Mutating a minibinder against ribosomal protein uL13

The target is large ribosomal subunit protein uL13: MTVIDAKGLILGRLASSVAKQLLSGDEKVYIINAEKAIISGSRAATLREYRETRDRGATEFGPYFPKRPDRILKRTIRGMLPYKRARGRDAMSRLKVYVGVPYELKGAETTTIADADMRLLSSNKYVELGEVSQKMGSKF

The starting binder is: DEDEEDTEETLKKTVEVMEYFGREPELPKNLEEFREFSEKIEKMMPSLPDDIKETFRGNLKQFRFLQFGTFE

A model of the two together, with the target as the first chain:
Amino acid sequence: MTVIDAKGLILGRLASSVAKQLLSGDEKVYIINAEKAIISGSRAATLREYRETRDRGATEFGPYFPKRPDRILKRTIRGMLPYKRARGRDAMSRLKVYVGVPYELKGAETTTIADADMRLLSSNKYVELGEVSQKMGSKF
Amino acid sequence: DEDEEDTEETLKKTVEVMEYFGREPELPKNLEEFREFSEKIEKMMPSLPDDIKETFRGNLKQFRFLQFGTFE
Repeated sequence: MTVIDAKGLILGRLASSVAKQLLSGDEKVYIINAEKAIISGSRAATLREYRETRDRGATEFGPYFPKRPDRILKRTIRGMLPYKRARGRDAMSRLKVYVGVPYELKGAETTTIADADMRLLSSNKYVELGEVSQKMGSKF
Repeated sequence: DEDEEDTEETLKKTVEVMEYFGREPELPKNLEEFREFSEKIEKMMPSLPDDIKETFRGNLKQFRFLQFGTFE
């Protein structure tokens, strides 16, 4: 059992690292504080563009782009796995992602992913996944 | 064709694309640079099965939306 604290971890590196761990092992992986994962980039375009995309009826989302931070992070990890195949389905079955710290994991020892740490960013332009989720209308 | 997808070569290539996806700590700064990033990933995938290619394409769409607020 591995418990990863997503706070301050860059989304893409976190997701690829977790996907690799799921494919190479058989251990259960728990990710907590998903809302505190980091998305790098310009902040200037986020609020207005998210609102405009939603107002157009979201047909480009397909049926259901997730709005909750935990579901967004889980979907990002899924997108790095062959999830329609047996190996990928098995990997996803061993992954659980949470907003905050669930009661069952309070006091559990957590790990981090050094290669995903936001200190690796060369700029201070970033947002937390929770902020993006709230801009899309999520009440988590 | 689902069963053939677990060959050692297919798995190795899938991991290569996955690691490239997480290679840069910062995502591209604008939509033009994101297009270039997407093209690089597309060039890595010709030997992959279509279902795996579509998985990575969907993930590119998600990253674009998360960073720029658009799927286009």

All structures and outcomes described here are computed predictions, and none comes from an experiment.

1. The binder mutations P25V and E26A sharply decrease predicted affinity. In the starting design, P25 in helix 1 rests against target R13 and L120, while E26 in the following loop hydrogen-bonds to target S122 and S123. The variant cannot be placed reliably, so it is only an inference that this design depends on those contacts. The starting design remains the template, the best sequence so far, on which each new variant is built.

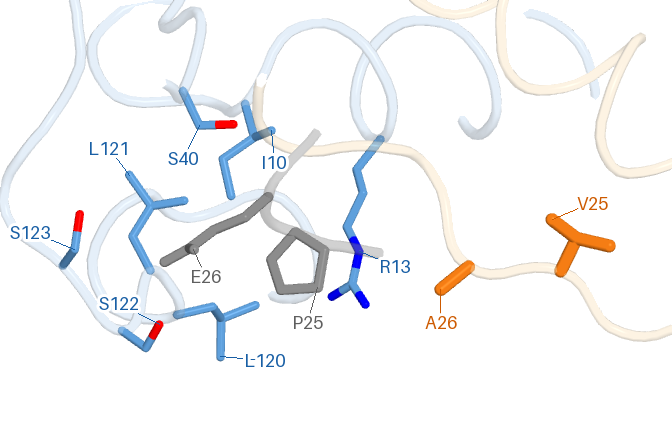
P25V and E26A overlaid on the template's pose near target R13, L120 and S122, with old side chains gray, new ones orange and target residues blue. Each close-up shows one of several predicted models, with close polar atoms joined by dashes; the discussion ignores those that don't recur across predictions.

2. With V15I and Q62L, the modelled interaction gets stronger. Position 15 in helix 1 only grazes target L23 with either side chain. In helix 3, L62 keeps the glutamine's contacts with target F65 and R75 and adds target T76. Leucine plausibly suits the aromatic ring and the nonpolar parts of its neighbours, although the two mutations are not tested separately. Both enter the template.

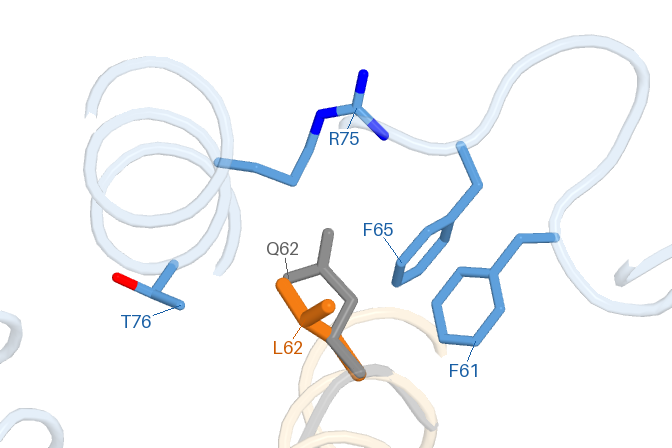
Q62L beside target F61, F65, R75 and T76.

3. The variant carrying L11I, E24I and I52S is a poorer predicted binder. In helix 1, I11 keeps target R87 but loses target L23, and position 24 stays peripheral. In helix 3, I52 lies against target P82 and R85, whereas the small, polar serine scarcely reaches the proline. Lost nonpolar packing may explain the decline, and the template is unchanged.

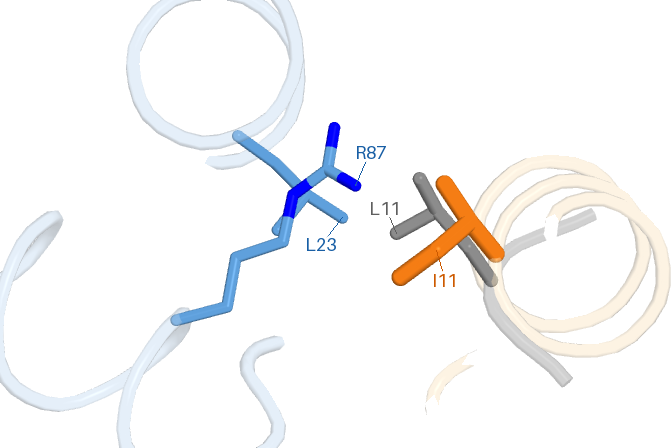
L11I with target L23 and R87.

4. Pairing L11I with T14I decreases predicted affinity. Here I11 retains both target L23 and R87, and I14 turns a marginal helix 1 position into one that meets target L23 and P82. Farther along, binder P25 loses target R13, and binder E26 loses its bond to the backbone of target S122. These losses may outweigh the local gain; neither mutation is kept.

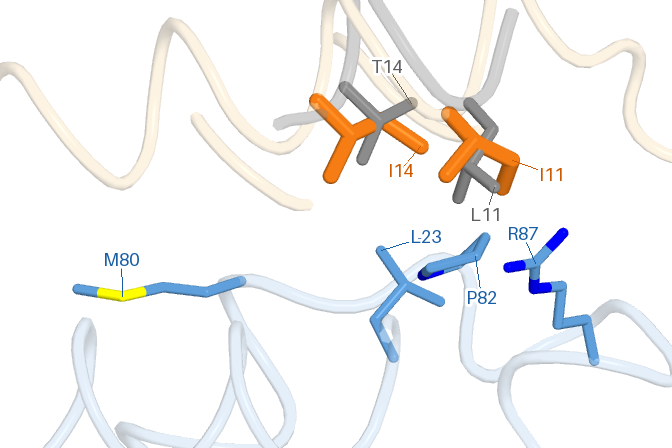
L11I and T14I near target L23, M80, P82 and R87.

5. Together, L11I, P25V and E26A increase predicted affinity. I11 contacts target R87, V25 only brushes target G12, and A26 trades the glutamate's bonds to target S122 for a backbone hydrogen bond to target S40. Binder I15 also settles against target K20 and L23, suggesting that helix 1 seats differently. The pair that hurt in variant 1 now accompanies I11, I15 and L62, so its effect appears to depend on context. All three mutations join the template.

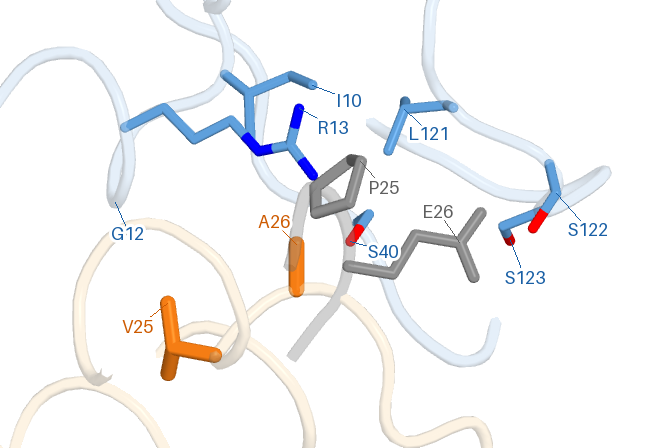
P25V and E26A among target G12, R13, S40 and S122.

6. M18Y with F71I makes the modelled interaction much weaker, leaving no dependable pose. In the template, M18 of helix 1 fits among target S16, A19, K20 and M80, and F71 in the tail covers target T53, A58 and F65. A rigid tyrosine may fit poorly where methionine can flex, and isoleucine offers less surface than a ring. Both are discarded.

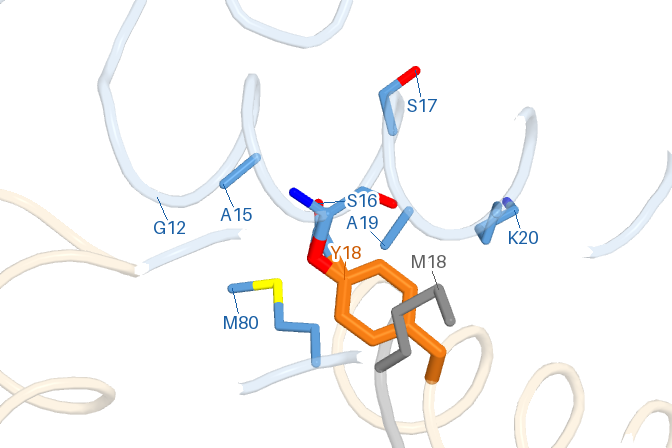
M18Y surrounded by target S16, A19, K20 and M80.

7. The T14W and F56N variant underperforms in silico. W14 gains contact with target M80 and L81 and hydrogen-bonds to the backbone of the former. In helix 3, however, N56 gives up the phenylalanine's packing against target M80. That hydrophobic contact may be worth more than the tryptophan adds, and the template stands.

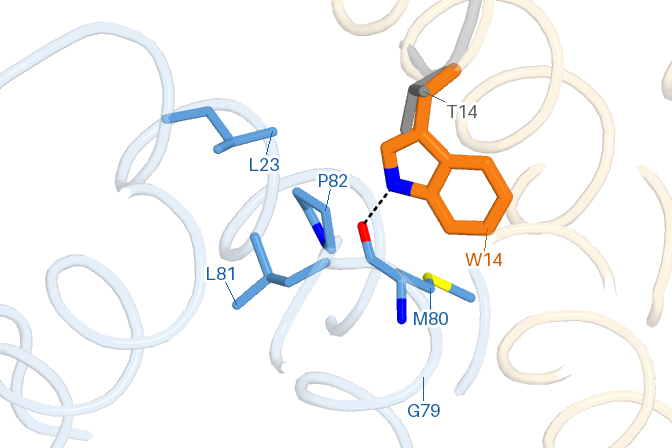
T14W next to target M80, L81 and P82.

8. Combining L62F, F65L and F68L in helix 3 greatly decreases predicted affinity. F62 reaches target P66 and I72, and position 68 moves from target S42 to E49. Binder F65 lies against target Y50, T53 and M136, but leucine leaves that patch for target F61 and F65. The vacated patch is a plausible cause, and none of the three is kept.

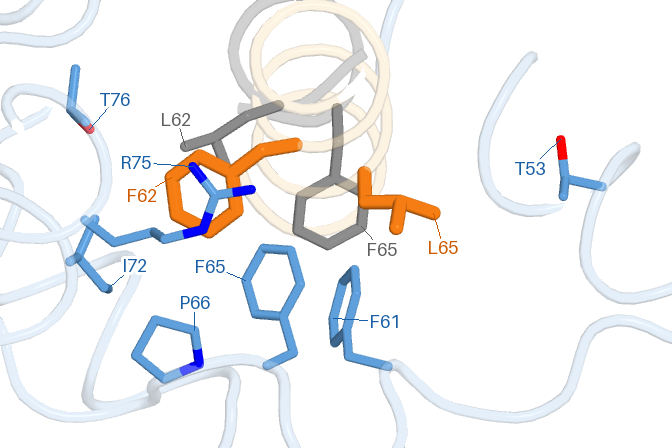
L62F and F65L with target T53, F61, F65, I72 and R75.

9. D6E and L62F leave predicted affinity essentially unchanged. In the N-terminal loop, E6 touches target R85 without the aspartate's salt bridge. F62 keeps the leucine's partners and adds target P66 and I72. The ring seems tolerated, which points toward F65L or F68L as the problem in variant 8. The template retains D6 and L62.

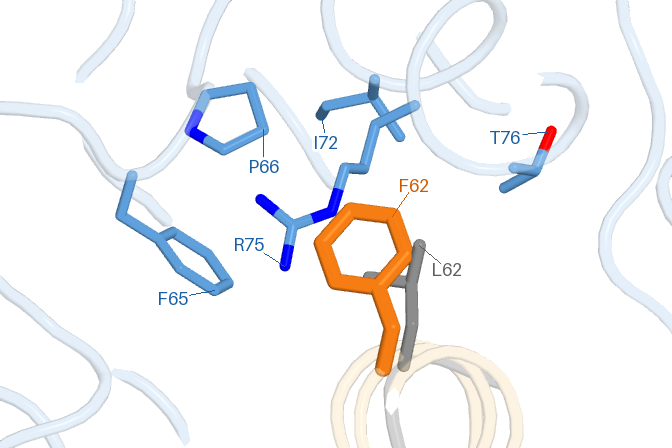
L62F against target F65, P66, I72, R75 and T76.

10. I11V, N59R and L66S give a far poorer predicted binder that cannot be positioned with confidence. Template I11 contacts target R87, while in helix 3, N59 hydrogen-bonds to the backbone of target T76 and G79, and L66 nestles against target I39 and I72. Arginine is probably too long to reproduce those bonds, and serine too small and polar to replace leucine. The set is dropped.

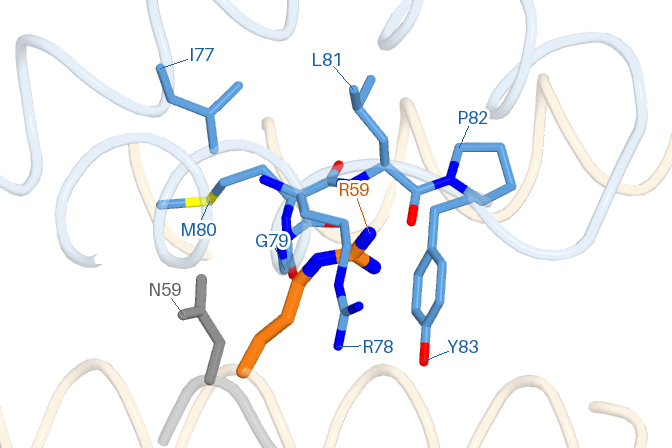
N59R overlaid on the template's pose near target R78, G79 and M80.

11. With M18W, L62R and L66M, predicted affinity falls steeply and no reliable pose emerges. Judging from the template, which is retained, tryptophan may crowd the site between target S16 and M80. Arginine at 62 would also bring a positive charge beside target R75. What methionine does near target I39 and I72 cannot be separated from these effects.

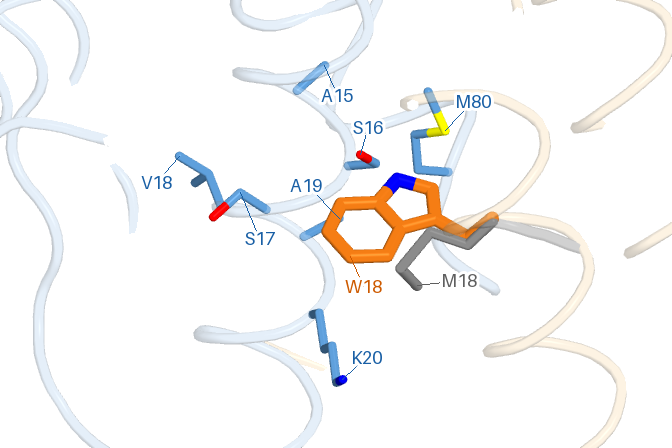
M18W on the template's pose, with target S16, A19, K20 and M80.

12. The variant with P49L, F65L and F71W underperforms heavily in silico and is set aside. Its placement is uncertain. In the template, loop residue P49 leans on target R85, and both phenylalanines touch target T53. F65L again accompanies a large decline, consistent with a need for the ring, though the lost proline or bulkier tail could also contribute.

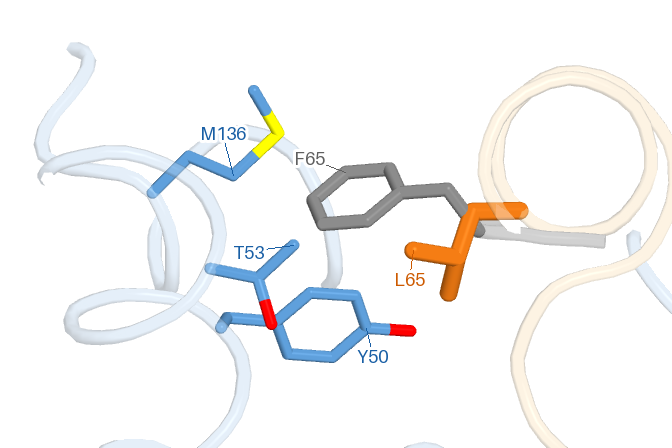
F65L on the template's pose beside target Y50, T53 and M136.

13. I15M and L66F weaken the modelled interaction. M15 preserves contact with target K20 and L23. F66 keeps the leucine's partners and adds target F65 and V132, while binder L62 loses target T76. The contacts do not clearly explain the result, and the template keeps I15 and L66.

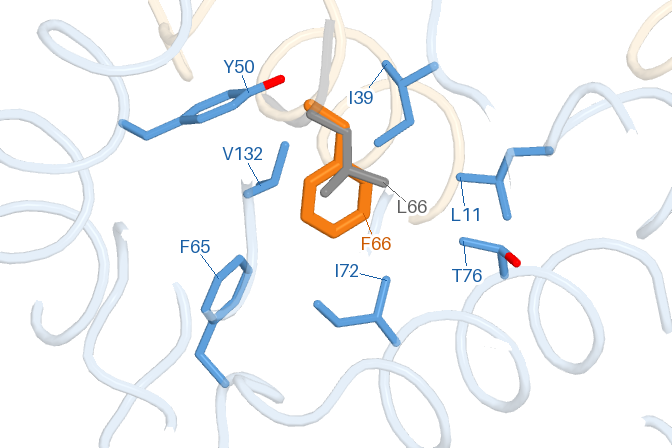
L66F among target I39, Y50, F65, I72 and V132.

14. After E19Q, Q67E and F71A, predicted affinity decreases markedly, and the model settles on no trustworthy arrangement. Glutamine cannot form the salt bridge from E19 in helix 1 to target K20. E67 would put a charge against target I39, and alanine removes the tail's aromatic contact. Any of these could be costly, and none is adopted.

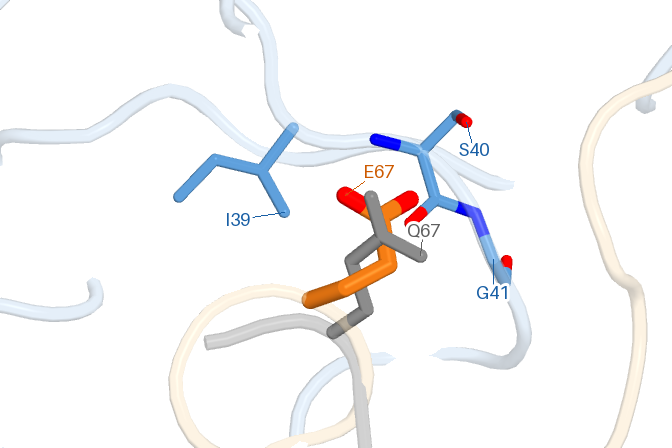
Q67E overlaid on the template's pose by target I39, S40 and G41.

15. F56L, K61S and L66F, all in helix 3, produce a much poorer predicted binder with no well-defined pose. Serine cannot replace the salt bridge from K61 to target E60, and leucine may fall short of target M80. L66F enlarges a side chain beside target I39 and I72, as in variant 13. The template is unchanged.

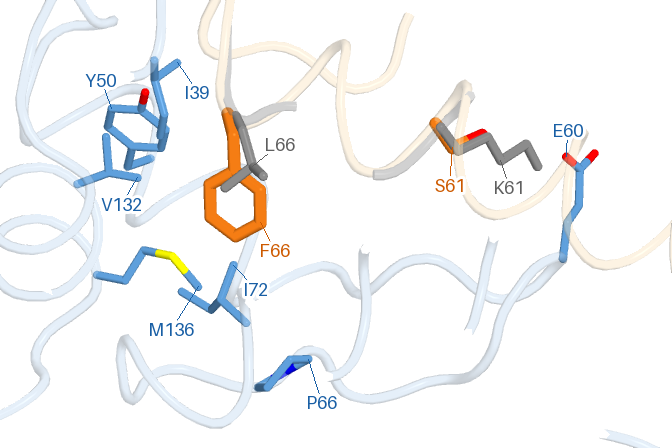
K61S and L66F on the template's pose, with target I39, Y50, E60 and I72.

16. With G22T and P28L, the modelled interaction becomes far weaker. G22 in helix 1 makes a backbone-to-backbone hydrogen bond with target R13. Threonine replaces it with contacts to target G12, R13 and S16, including a hydrogen bond to the serine, while loop residue 28 loses its faint touch on target G41. Binder F56 and N59 also lose packing, so the added side chain may prop the surfaces apart. Neither mutation is retained.

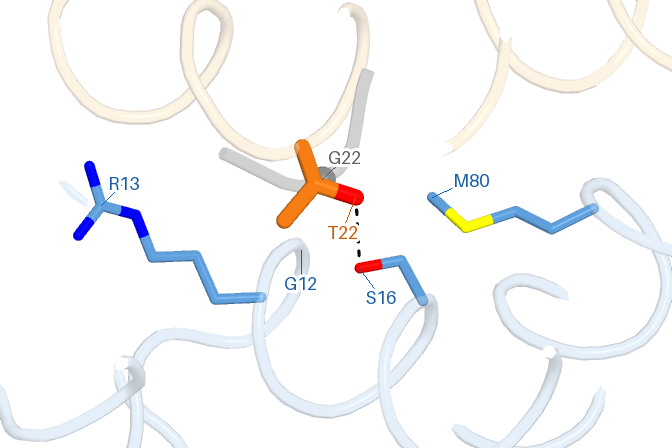
G22T facing target G12, R13, S16 and M80.

17. A26N with F56L underperforms the template in silico and does not replace it. N26 keeps the backbone bond to target S40, touches target I10 and bonds to the backbone of target G12. L56, like N56 earlier, loses target M80. The repeated pattern suggests that position 56 needs the reach of phenylalanine, although no variant changes it alone.

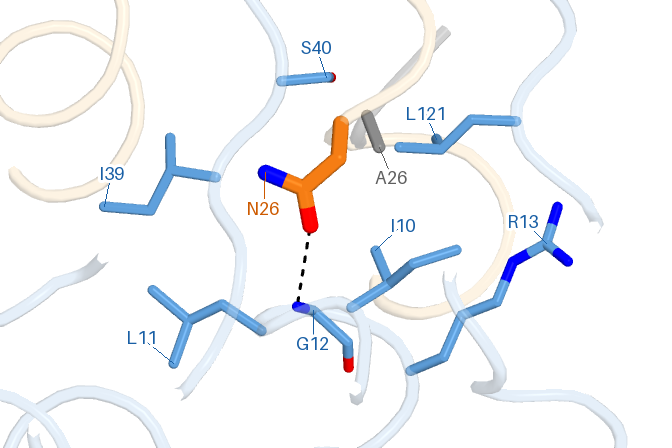
A26N near target I10, G12 and S40.

18. I15F, P49V and L62I strongly decrease predicted affinity, and the new contacts cannot be assigned reliably. Phenylalanine may be too large against target K20 and L23, valine may loosen the loop by target R85, and β-branched isoleucine may fit less well than leucine beside target R75 and T76. All three are left out.

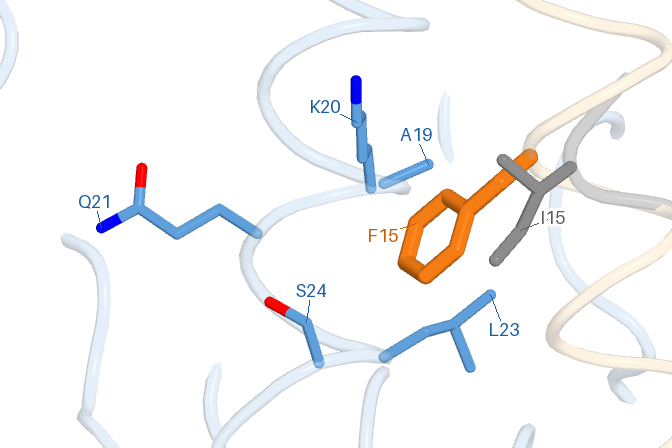
I15F alongside target K20, L23 and S24.

19. K29T, L66M and Q67Y yield a poorer predicted binder. Loop residue 29 loses its slight contact with target S42, M66 exchanges target I72 for target L11, and Y67 keeps target I39 but not S40. Binder R23 also loses its backbone bond to target R13. These small losses may add up, and the template stays.

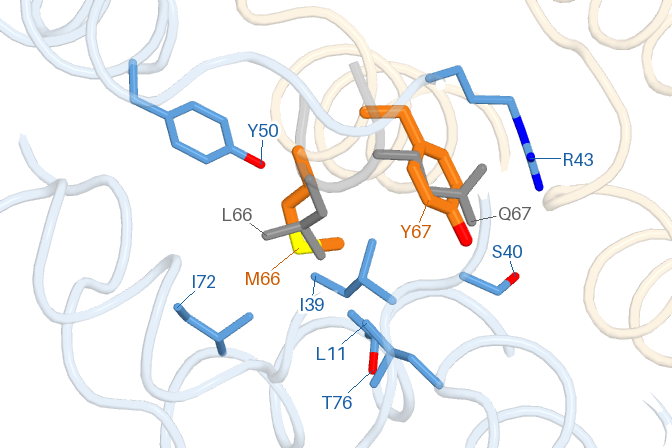
L66M and Q67Y with target L11, I39, S40, Y50 and I72.

The best design is variant 5, a far better predicted binder than the start, with a confidently modelled interface. It carries L11I, V15I, P25V, E26A and Q62L: DEDEEDTEETIKKTIEVMEYFGREVALPKNLEEFREFSEKIEKMMPSLPDDIKETFRGNLKLFRFLQFGTFE

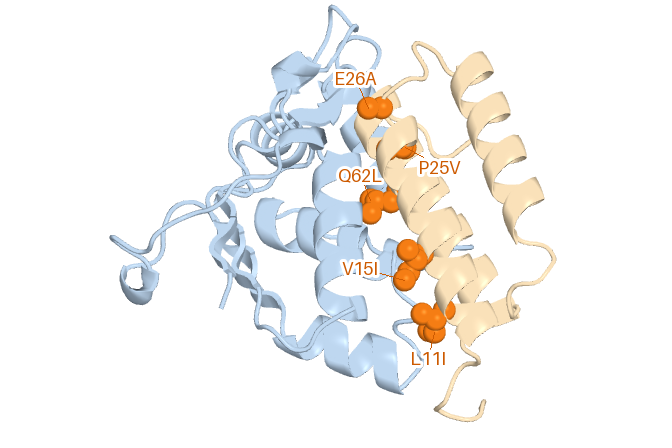
The whole final complex, with the target pale blue, the binder pale orange and the side chains that differ from the start as orange spheres.

The predictions favor a binder that lays helices 1 and 3 on the target with closely fitted, mostly nonpolar side chains. In helix 1, this means isoleucine at 11 and 15 near target R87 and L23, flexible methionine at 18, and glycine at 22 for a close backbone approach to target R13. V25 and A26 are favored only in the company of the other retained mutations.

In helix 3 and the tail, the predictions favor phenylalanine at 56 against target M80, at 65 against target Y50 and M136, and at 71 against target T53 and F65. Leucine suits 62 and 66, with phenylalanine apparently tolerated at 62. Polar support comes from binder N59, which bonds to the target backbone, and from binder D6, E19, D51 and K61, which form salt bridges with target R85, K20, R85 and E60, respectively.

The changes to avoid are added bulk at 18, 22 or 66, smaller replacements for those phenylalanines, and new charges at 59, 62 or 67. Because every variant combines mutations, these preferences remain inferences. Extra contacts at one position often fail to raise predicted affinity when established contacts are lost elsewhere.